# A nanobody against a Kineococcus PKD domain-containing protein

The target is a PKD domain-containing protein from Kineococcus: MLLPVVTASDLRRLPLSGGLPAVQPGSGRVGINVPVNVYARAEPLTVSATVLGFPVRIRATPVSYTWDFGDGASLGPTRDPGAPYPRMRTTHTYARPGTYAVSLSTTYAGEYSVAGGEWLDIQGTVAVESSPVDLTALAATNVLVAP

The starting nanobody, numbered sequentially along its chain, is: AVQLQASGGGFVQPGGSLRLSCAASGFTSDNDVDGWFRQAPGKEREFVSAILRSDGSTYYADSVKGRFTISRDNSKNTVYLQMNSLRAEDTATYYCARARKEGGLVVFHPLYYSVWGQGTQVTVSS

Co-folded model of the target and the binder:
């Protein structure tokens, strides 16, 4: 009897998140040339499954992050998920006023265990895109002097 | 579309037994995966057991192996969960659910299941 192999194609079928991106300030409004903090909240996912009649456990772990800031700039791939204020490790500054779509691509690596055996690596990885988060960059006069 | 009706819950002492039923109405397919899930207050819905229509194979969460048995009666379009040696930690609302098998992979996670029955309460109290 051949033992099952869990592949990256199987890993992609799991209900993986795009990383649950967070943007600060939470209002989604920031002045031009003022840093915007971004961070990911992706967590490992472990599921029970069956492959070719064998019970398996599959574990998907976020291993890298790539940000698209919607202005042509990107950050990553990085292993650092960032952090909420005040430890702003992953930031971006917009130079021009406008509305931008910020998105996150989270890359997962996988492991699996057949019938309670040792955890084996899944060859390859899966990248999952988040839904975009809209962010409005404002000219300094609209942001700095609001009465 | 397909409707599922769970029944058979109740109050039982530790060590006791209950049999849950999940009657289905509507279309069935050889690719259906019938499952039982449970949710205790303040906890997420968790996998309990599944049976594949294609080959009749059965699967159990580690916490219920050896105590619970899933079975199916094709003539009644009904899936059963026989629960023996019940413990206080088995107290939960039990749900039956149905998913479609896709290829050789079947994932026992609530998001994979598209059809859900109403819950039936199981309470195990000393």
């Amino acid at each position: 009897m051949l033992l099952p192999v869990v592949t990256a194609s199987d890993l992609r079928r799991l209900p993986l998140s795009g990383g649950l991106p967070a943007v600060q300030p939470g209002s989604g409004r920031v002045g031009i040339n003022v840093p915007v903090n971004v961070y990911a909240r992706a967590e490992p996912l472990t599921v029970s499954a069956t492959v070719l009649g064998f019970p398996v456990r599959i574990r998907a772990t976020p291993v890298s992050y790539t940000w698209d800031f919607g202005d042509g700039a990107s950050l990553g791939p990085t292993r650092d998920p960032g952090a909420p204020y005040p430890r702003m490790r992953t930031t971006h500054t917009y130079a021009r006023p406008g509305t931008y779509a910020v998105s996150l691509s989270t890359t997962y690596a996988g492991e699996y265990s057949v019938a309670g055996g040792e955890w084996l690596d899944i060859q390859g990885t899966v990248a999952v895109e988040s839904s975009p988060v809209d962010l409005t960059a404002l000219a300094a006069t609209n942001v700095l002097v609001a009465p | 579309a397909v409707q599922l009706q769970a029944s058979g819950g109740g109050f039982v002492q530790p060590g006791g037994s209950l049999r849950l039923s999940c009657a289905a109405s509507g279309f069935t397919s050889d690719n259906d995966v019938d499952g039982w899930f449970r949710q205790a207050p303040g906890k997420e819905r968790e996998f309990v057991s599944a049976i594949l229509r294609s080959d009749g194979s059965t699967y159990y969460a580690d916490s219920v192996k050896g105590r619970f048995t899933i079975s199916r009666d094709n003539s009644k379009n009904t899936v059963y969960l026989q629960m023996n040696s019940l413990r206080a930690e088995d107290t939960a609302t039990y749900y039956c659910a149905r998913a479609r098998k896709e290829g050789g992979l079947v994932v026992f996670h609530p998001l994979y299941y598209s059809v859900w029955g109403q819950g039936t309460q199981v309470t195990v109290s000393s």

All structures and binding effects described here are predicted by computation, and none has been measured.

## The CDR3 loop

The first step, V107→Y in the binder's CDR3, scores below the starting design, which remains the incumbent. A small branched side chain becomes a large phenol, but neither design can be placed reliably on the target, so no contact explains the drop.

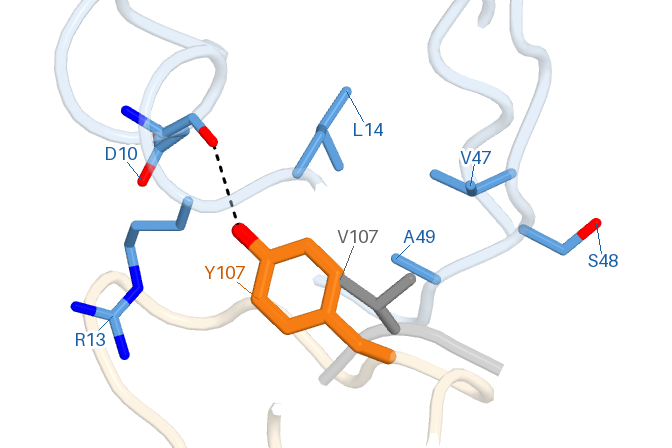
V107→Y, with the old side chain in gray, the new one in orange and target residues including R13, L14 and V47 in blue. Only one of the repeated predictions is pictured each time, with dashes for its possible hydrogen bonds; the text goes by what most predictions agree on, which may be fewer bonds.

The next step combines K101→I, E102→Y, V106→I and Y113→F, and scores about level with the incumbent. The loop sheds two charges and grows more hydrophobic, yet its position on the target stays uncertain. The mutations are not kept.

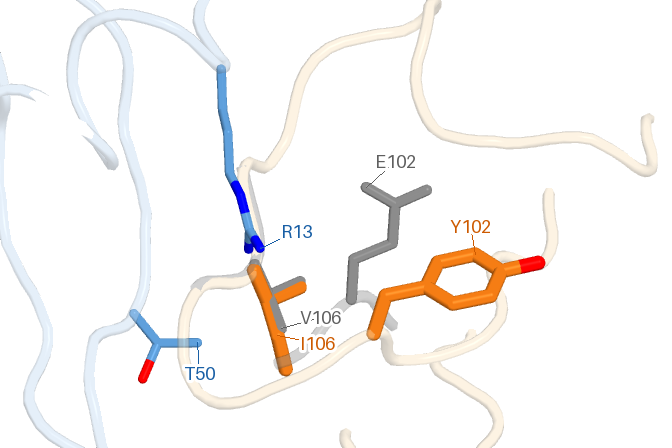
V106→I and E102→Y, with target R13 and T50.

With Y59→W in CDR2 and E102→S, G104→I and L105→G in CDR3, the design scores below the incumbent. Bulk and flexibility trade places at 104 and 105, but there is no dependable binding geometry to interpret, and no single mutation can be blamed.

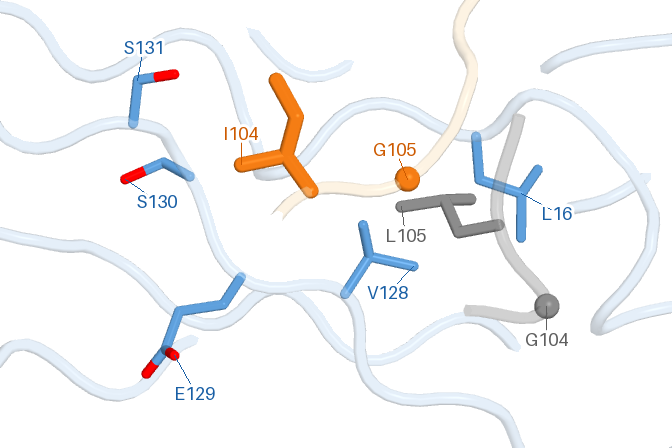
L105→G and G104→I, with the old binder overlaid on the new pose near target L16 and V128 to S131.

Together, G104→N, L105→E, V107→T and L111→W also score below the incumbent. The middle of the loop becomes more polar and position 111 gains a large ring. Again the binding mode is unresolved, leaving the cause open.

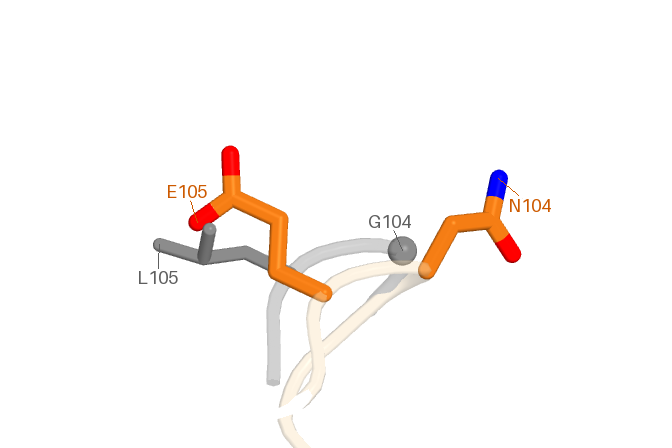
L105→E and G104→N, with the old binder overlaid on the new pose and no target residue near enough to draw.

G104→W alone scores above the starting design and becomes the incumbent. The complex now has a well-defined predicted geometry, in which W104 rests against target L52. This hydrophobic contact may help to seat the loop, and replacing a flexible glycine may also limit the shapes its backbone can take.

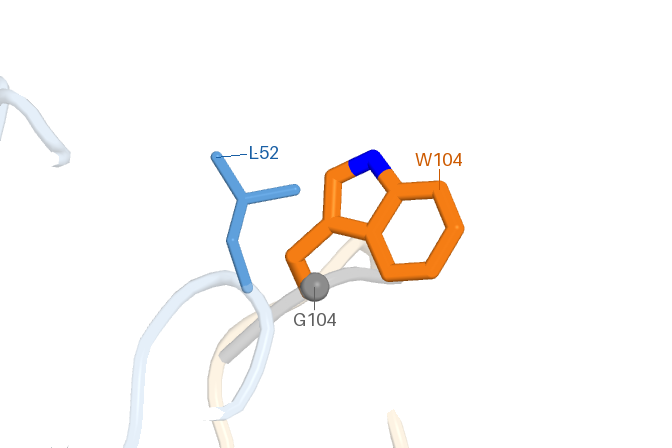
G104→W beside target L52.

## Around target T50 and R13

V106→Y scores far below the new incumbent. Binder V106 forms a main-chain hydrogen bond with the backbone of T50, in a target strand, whereas the tyrosine variant has no reliable placement. Tyrosine carries the same backbone groups, so the likely difficulty is its side chain, which may be too large to let the two chains pair.

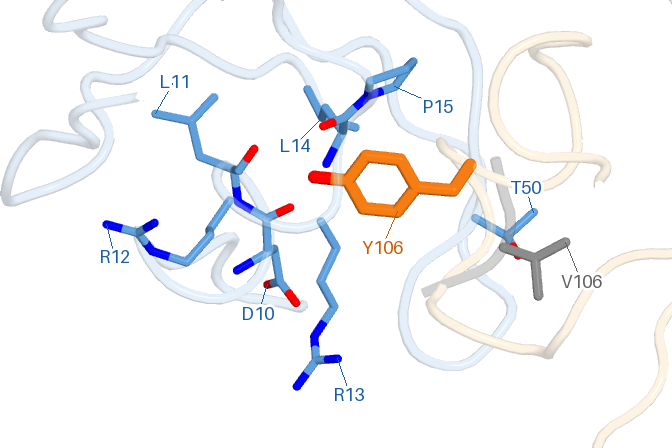
V106→Y overlaid on the earlier design's pose, with target D10 to P15 and T50.

In CDR2, Y59→L scores below the incumbent. Both side chains lie against target T50, but with leucine the binder shifts on the target. The flat, longer tyrosine may support an orientation that leucine cannot hold, even though the contact itself survives.

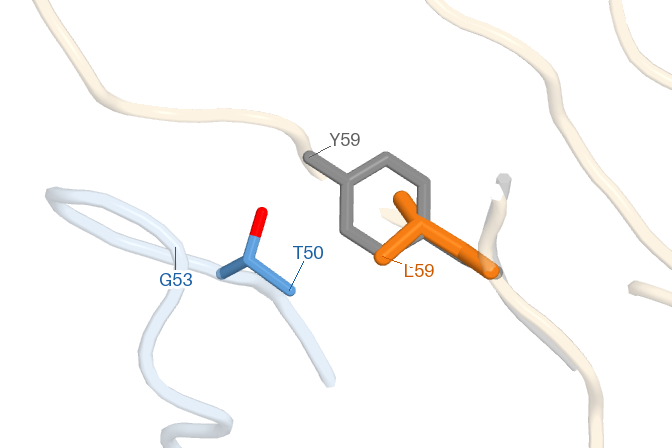
Y59→L, with target T50 and G53.

Back in CDR3, Y112→W scores far above the incumbent and is carried forward. The tyrosine only grazes R13, a helical residue of the target, while the tryptophan hydrogen-bonds to its backbone. The indole NH is a donor, and it plausibly reaches a carbonyl that the tyrosine hydroxyl is poorly placed to meet. Binder L105 loses its contact with target R13 in the same step, a cost that appears to be outweighed.

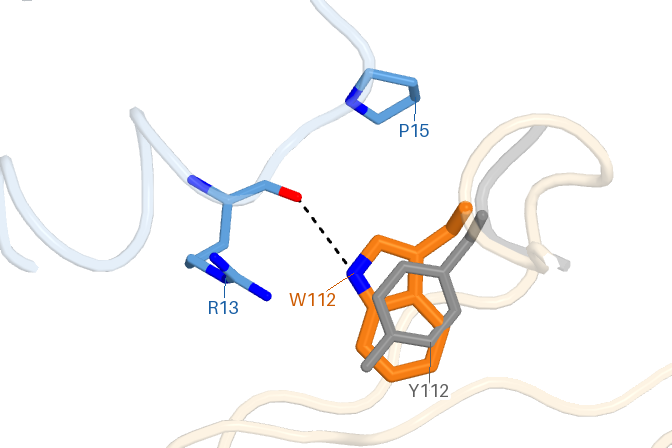
Y112→W, with target R13 and P15.

## Along the target strand

The combination of Y59→H, V107→L, F108→S and L111→S scores far below the incumbent. Before the change, binder Y59 meets target T50, binder V107 meets target V47, and binder L111 sits against target P15. Binder F108 covers target S48, A49 and T50 while pairing its backbone with that of S48. Afterwards no binding mode can be trusted. The two serines remove much nonpolar surface, a plausible cause, although this step cannot separate the four mutations.

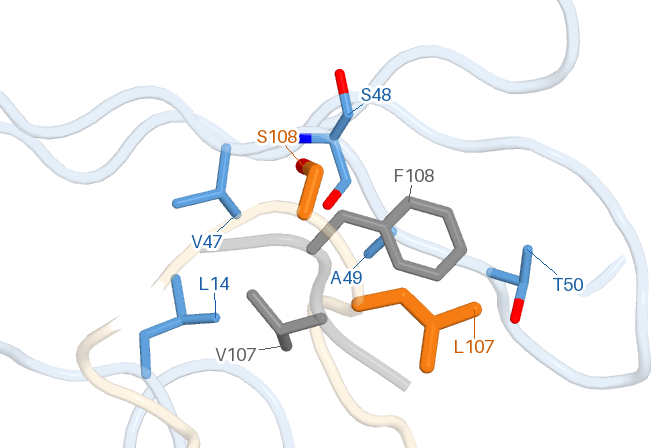
F108→S and V107→L overlaid on the earlier design's pose, with target L14 and V47 to T50.

F108→I, made by itself, scores far below the incumbent too. The backbone bond to target S48 and the packing from S48 to T50 give way to an ill-defined complex. Hydrophobicity alone seems insufficient here, perhaps because a compact, branched side chain cannot spread along the strand as a phenyl ring does.

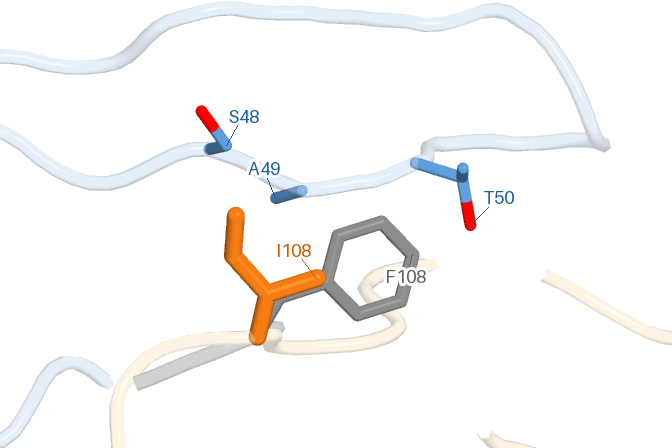
F108→I overlaid on the earlier design's pose, with target S48, A49 and T50.

V106→I scores roughly even with the incumbent, so valine stays. The main-chain bond to target T50 persists, and binder H109 picks up a contact with target L45 to no clear benefit. Valine and isoleucine are both β-branched and favor extended backbones, which may explain why either serves where tyrosine fares badly.

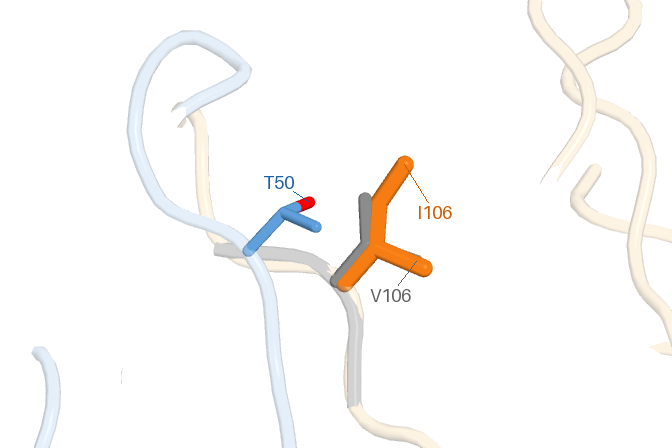
V106→I beside target T50.

With H109→L, the design scores far below the incumbent. The histidine leans on target V47, and the leucine variant no longer settles into a dependable pose. Leucine would seem a natural partner for valine, so this contact does not explain the result. The flat shape or the polarity of the imidazole may matter.

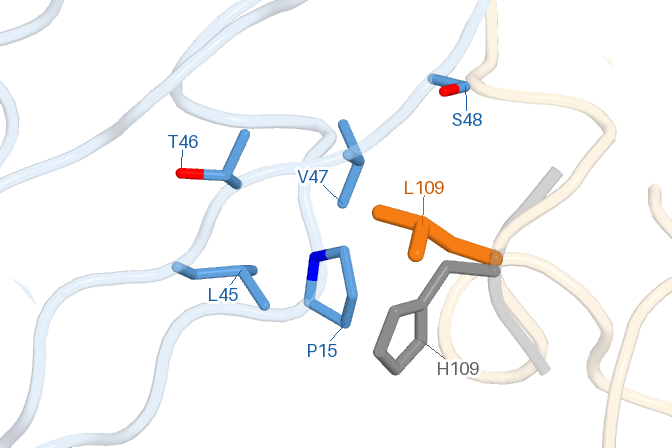
H109→L overlaid on the earlier design's pose, with target P15 and L45 to S48.

## Across the helix, the strand and target L52

A step joining K101→V, E102→Y, W104→S and V106→I scores above the incumbent, and all four mutations are kept. Binder position 101 has no lasting contact with the target in either form. At 102, tyrosine gives up the glutamate's salt bridge to target R13 but still lies against that residue. At 104, the tryptophan by now both touches target L52 and shares a main-chain hydrogen bond with it; serine keeps the contact and also bonds to the L52 backbone. Binder I106 retains the pairing with target T50.

Neither the salt bridge nor a large ring at 104 therefore seems essential. The contacts do not reveal the source of the gain, however, and V106→I, the only one of these mutations tried alone, makes little difference by itself.

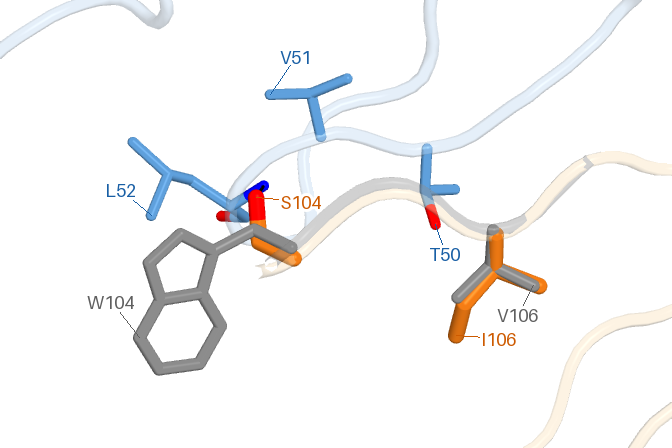
W104→S and V106→I, with target T50, V51 and L52.

F108→L scores far below this incumbent. Leucine preserves the backbone bond and the packing at target S48 but no longer reaches A49 or T50. Read alongside the isoleucine variant, this suggests that the ring's coverage of the strand supplies something the hydrogen bond alone cannot.

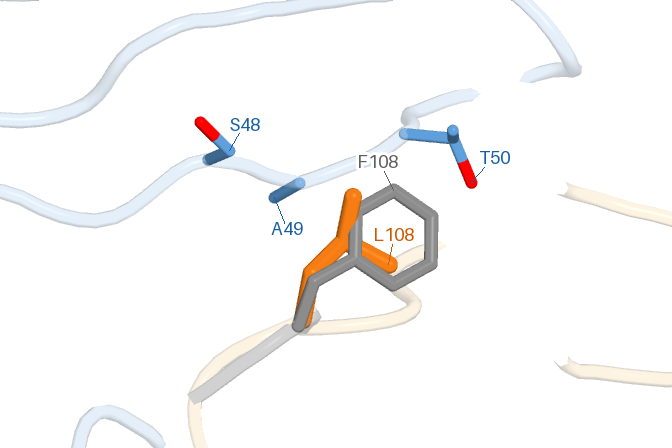
F108→L, with target S48, A49 and T50.

The mutation L105→F likewise scores far below the incumbent, in which the leucine sits against target D10 and R13. Phenylalanine keeps those partners and adds target L14, V51 and I58, while binder H109 gains target L45. The added contacts do not account for the loss. One possibility is that the ring crowds the space between helix and strand, touching more of the target while fitting it less well.

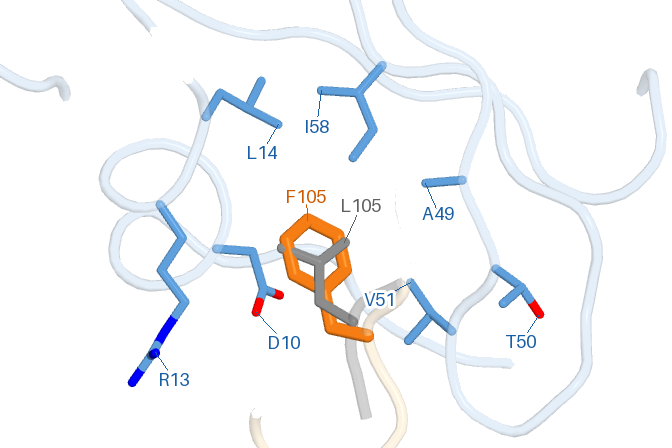
L105→F among target D10, R13, L14, V51 and I58.

Combining V33→I in CDR1 with Y102→I, S104→G and W112→Y gives a design that scores far below the incumbent. Neither residue at 33 engages the target consistently, and binder I102 still meets target R13. Glycine at 104 loses the hydrogen bond to target L52 and only skims T50, V51 and L52. Tyrosine at 112 loses the bond to target R13 and merely brushes R13 and P15. The lost bonds are a likely cause, in keeping with the single mutations at 104 and 112, but the share of each change is unknown.

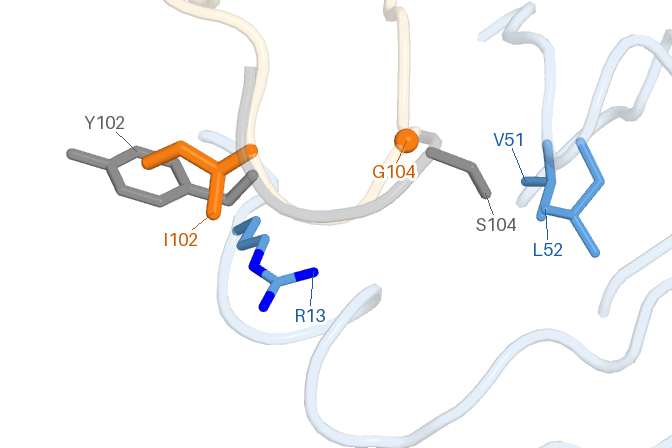
S104→G and Y102→I, with target R13, V51 and L52.

## The whole interface

The best design carries K101→V, E102→Y, G104→S, V106→I and Y112→W relative to the start. It scores far above the starting design, and its interface is predicted with confidence.

Its sequence is: AVQLQASGGGFVQPGGSLRLSCAASGFTSDNDVDGWFRQAPGKEREFVSAILRSDGSTYYADSVKGRFTISRDNSKNTVYLQMNSLRAEDTATYYCARARVYGSLIVFHPLWYSVWGQGTQVTVSS

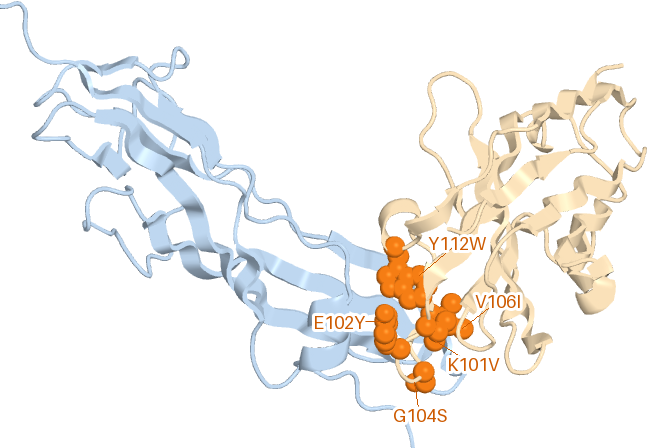
The final complex, with the target in pale blue, the binder in pale orange and the side chains that differ from the start as orange spheres.

The predictions favor a CDR3 that runs along the target strand, with binder positions 106 and 108 bonded backbone to backbone to target T50 and S48. Valine or isoleucine suits 106, and phenylalanine is strongly preferred at 108. Around this core, they favor keeping binder V107 against target L14 and V47, binder H109 against target V47, and Y59 of CDR2 against target T50. Binder L111 covers target P15, though its role is never tested alone.

On either side, the predictions favor residues that hydrogen-bond to the target's backbone: tryptophan at 112 for target R13, and serine or tryptophan at 104 for target L52. At the target helix, leucine at 105 fits against D10 and R13, and tyrosine at 102 is compatible with R13 without an opposing charge.

The changes to avoid, by these predictions, are glycine at 104, an aromatic ring at 105 or 106, an aliphatic replacement at 108, leucine at 59 or 109, and a return to tyrosine at 112. Extra bulk or hydrophobicity is no general route to stronger predicted binding, and each side chain appears to need a shape that lets the loop stay closely paired with the strand.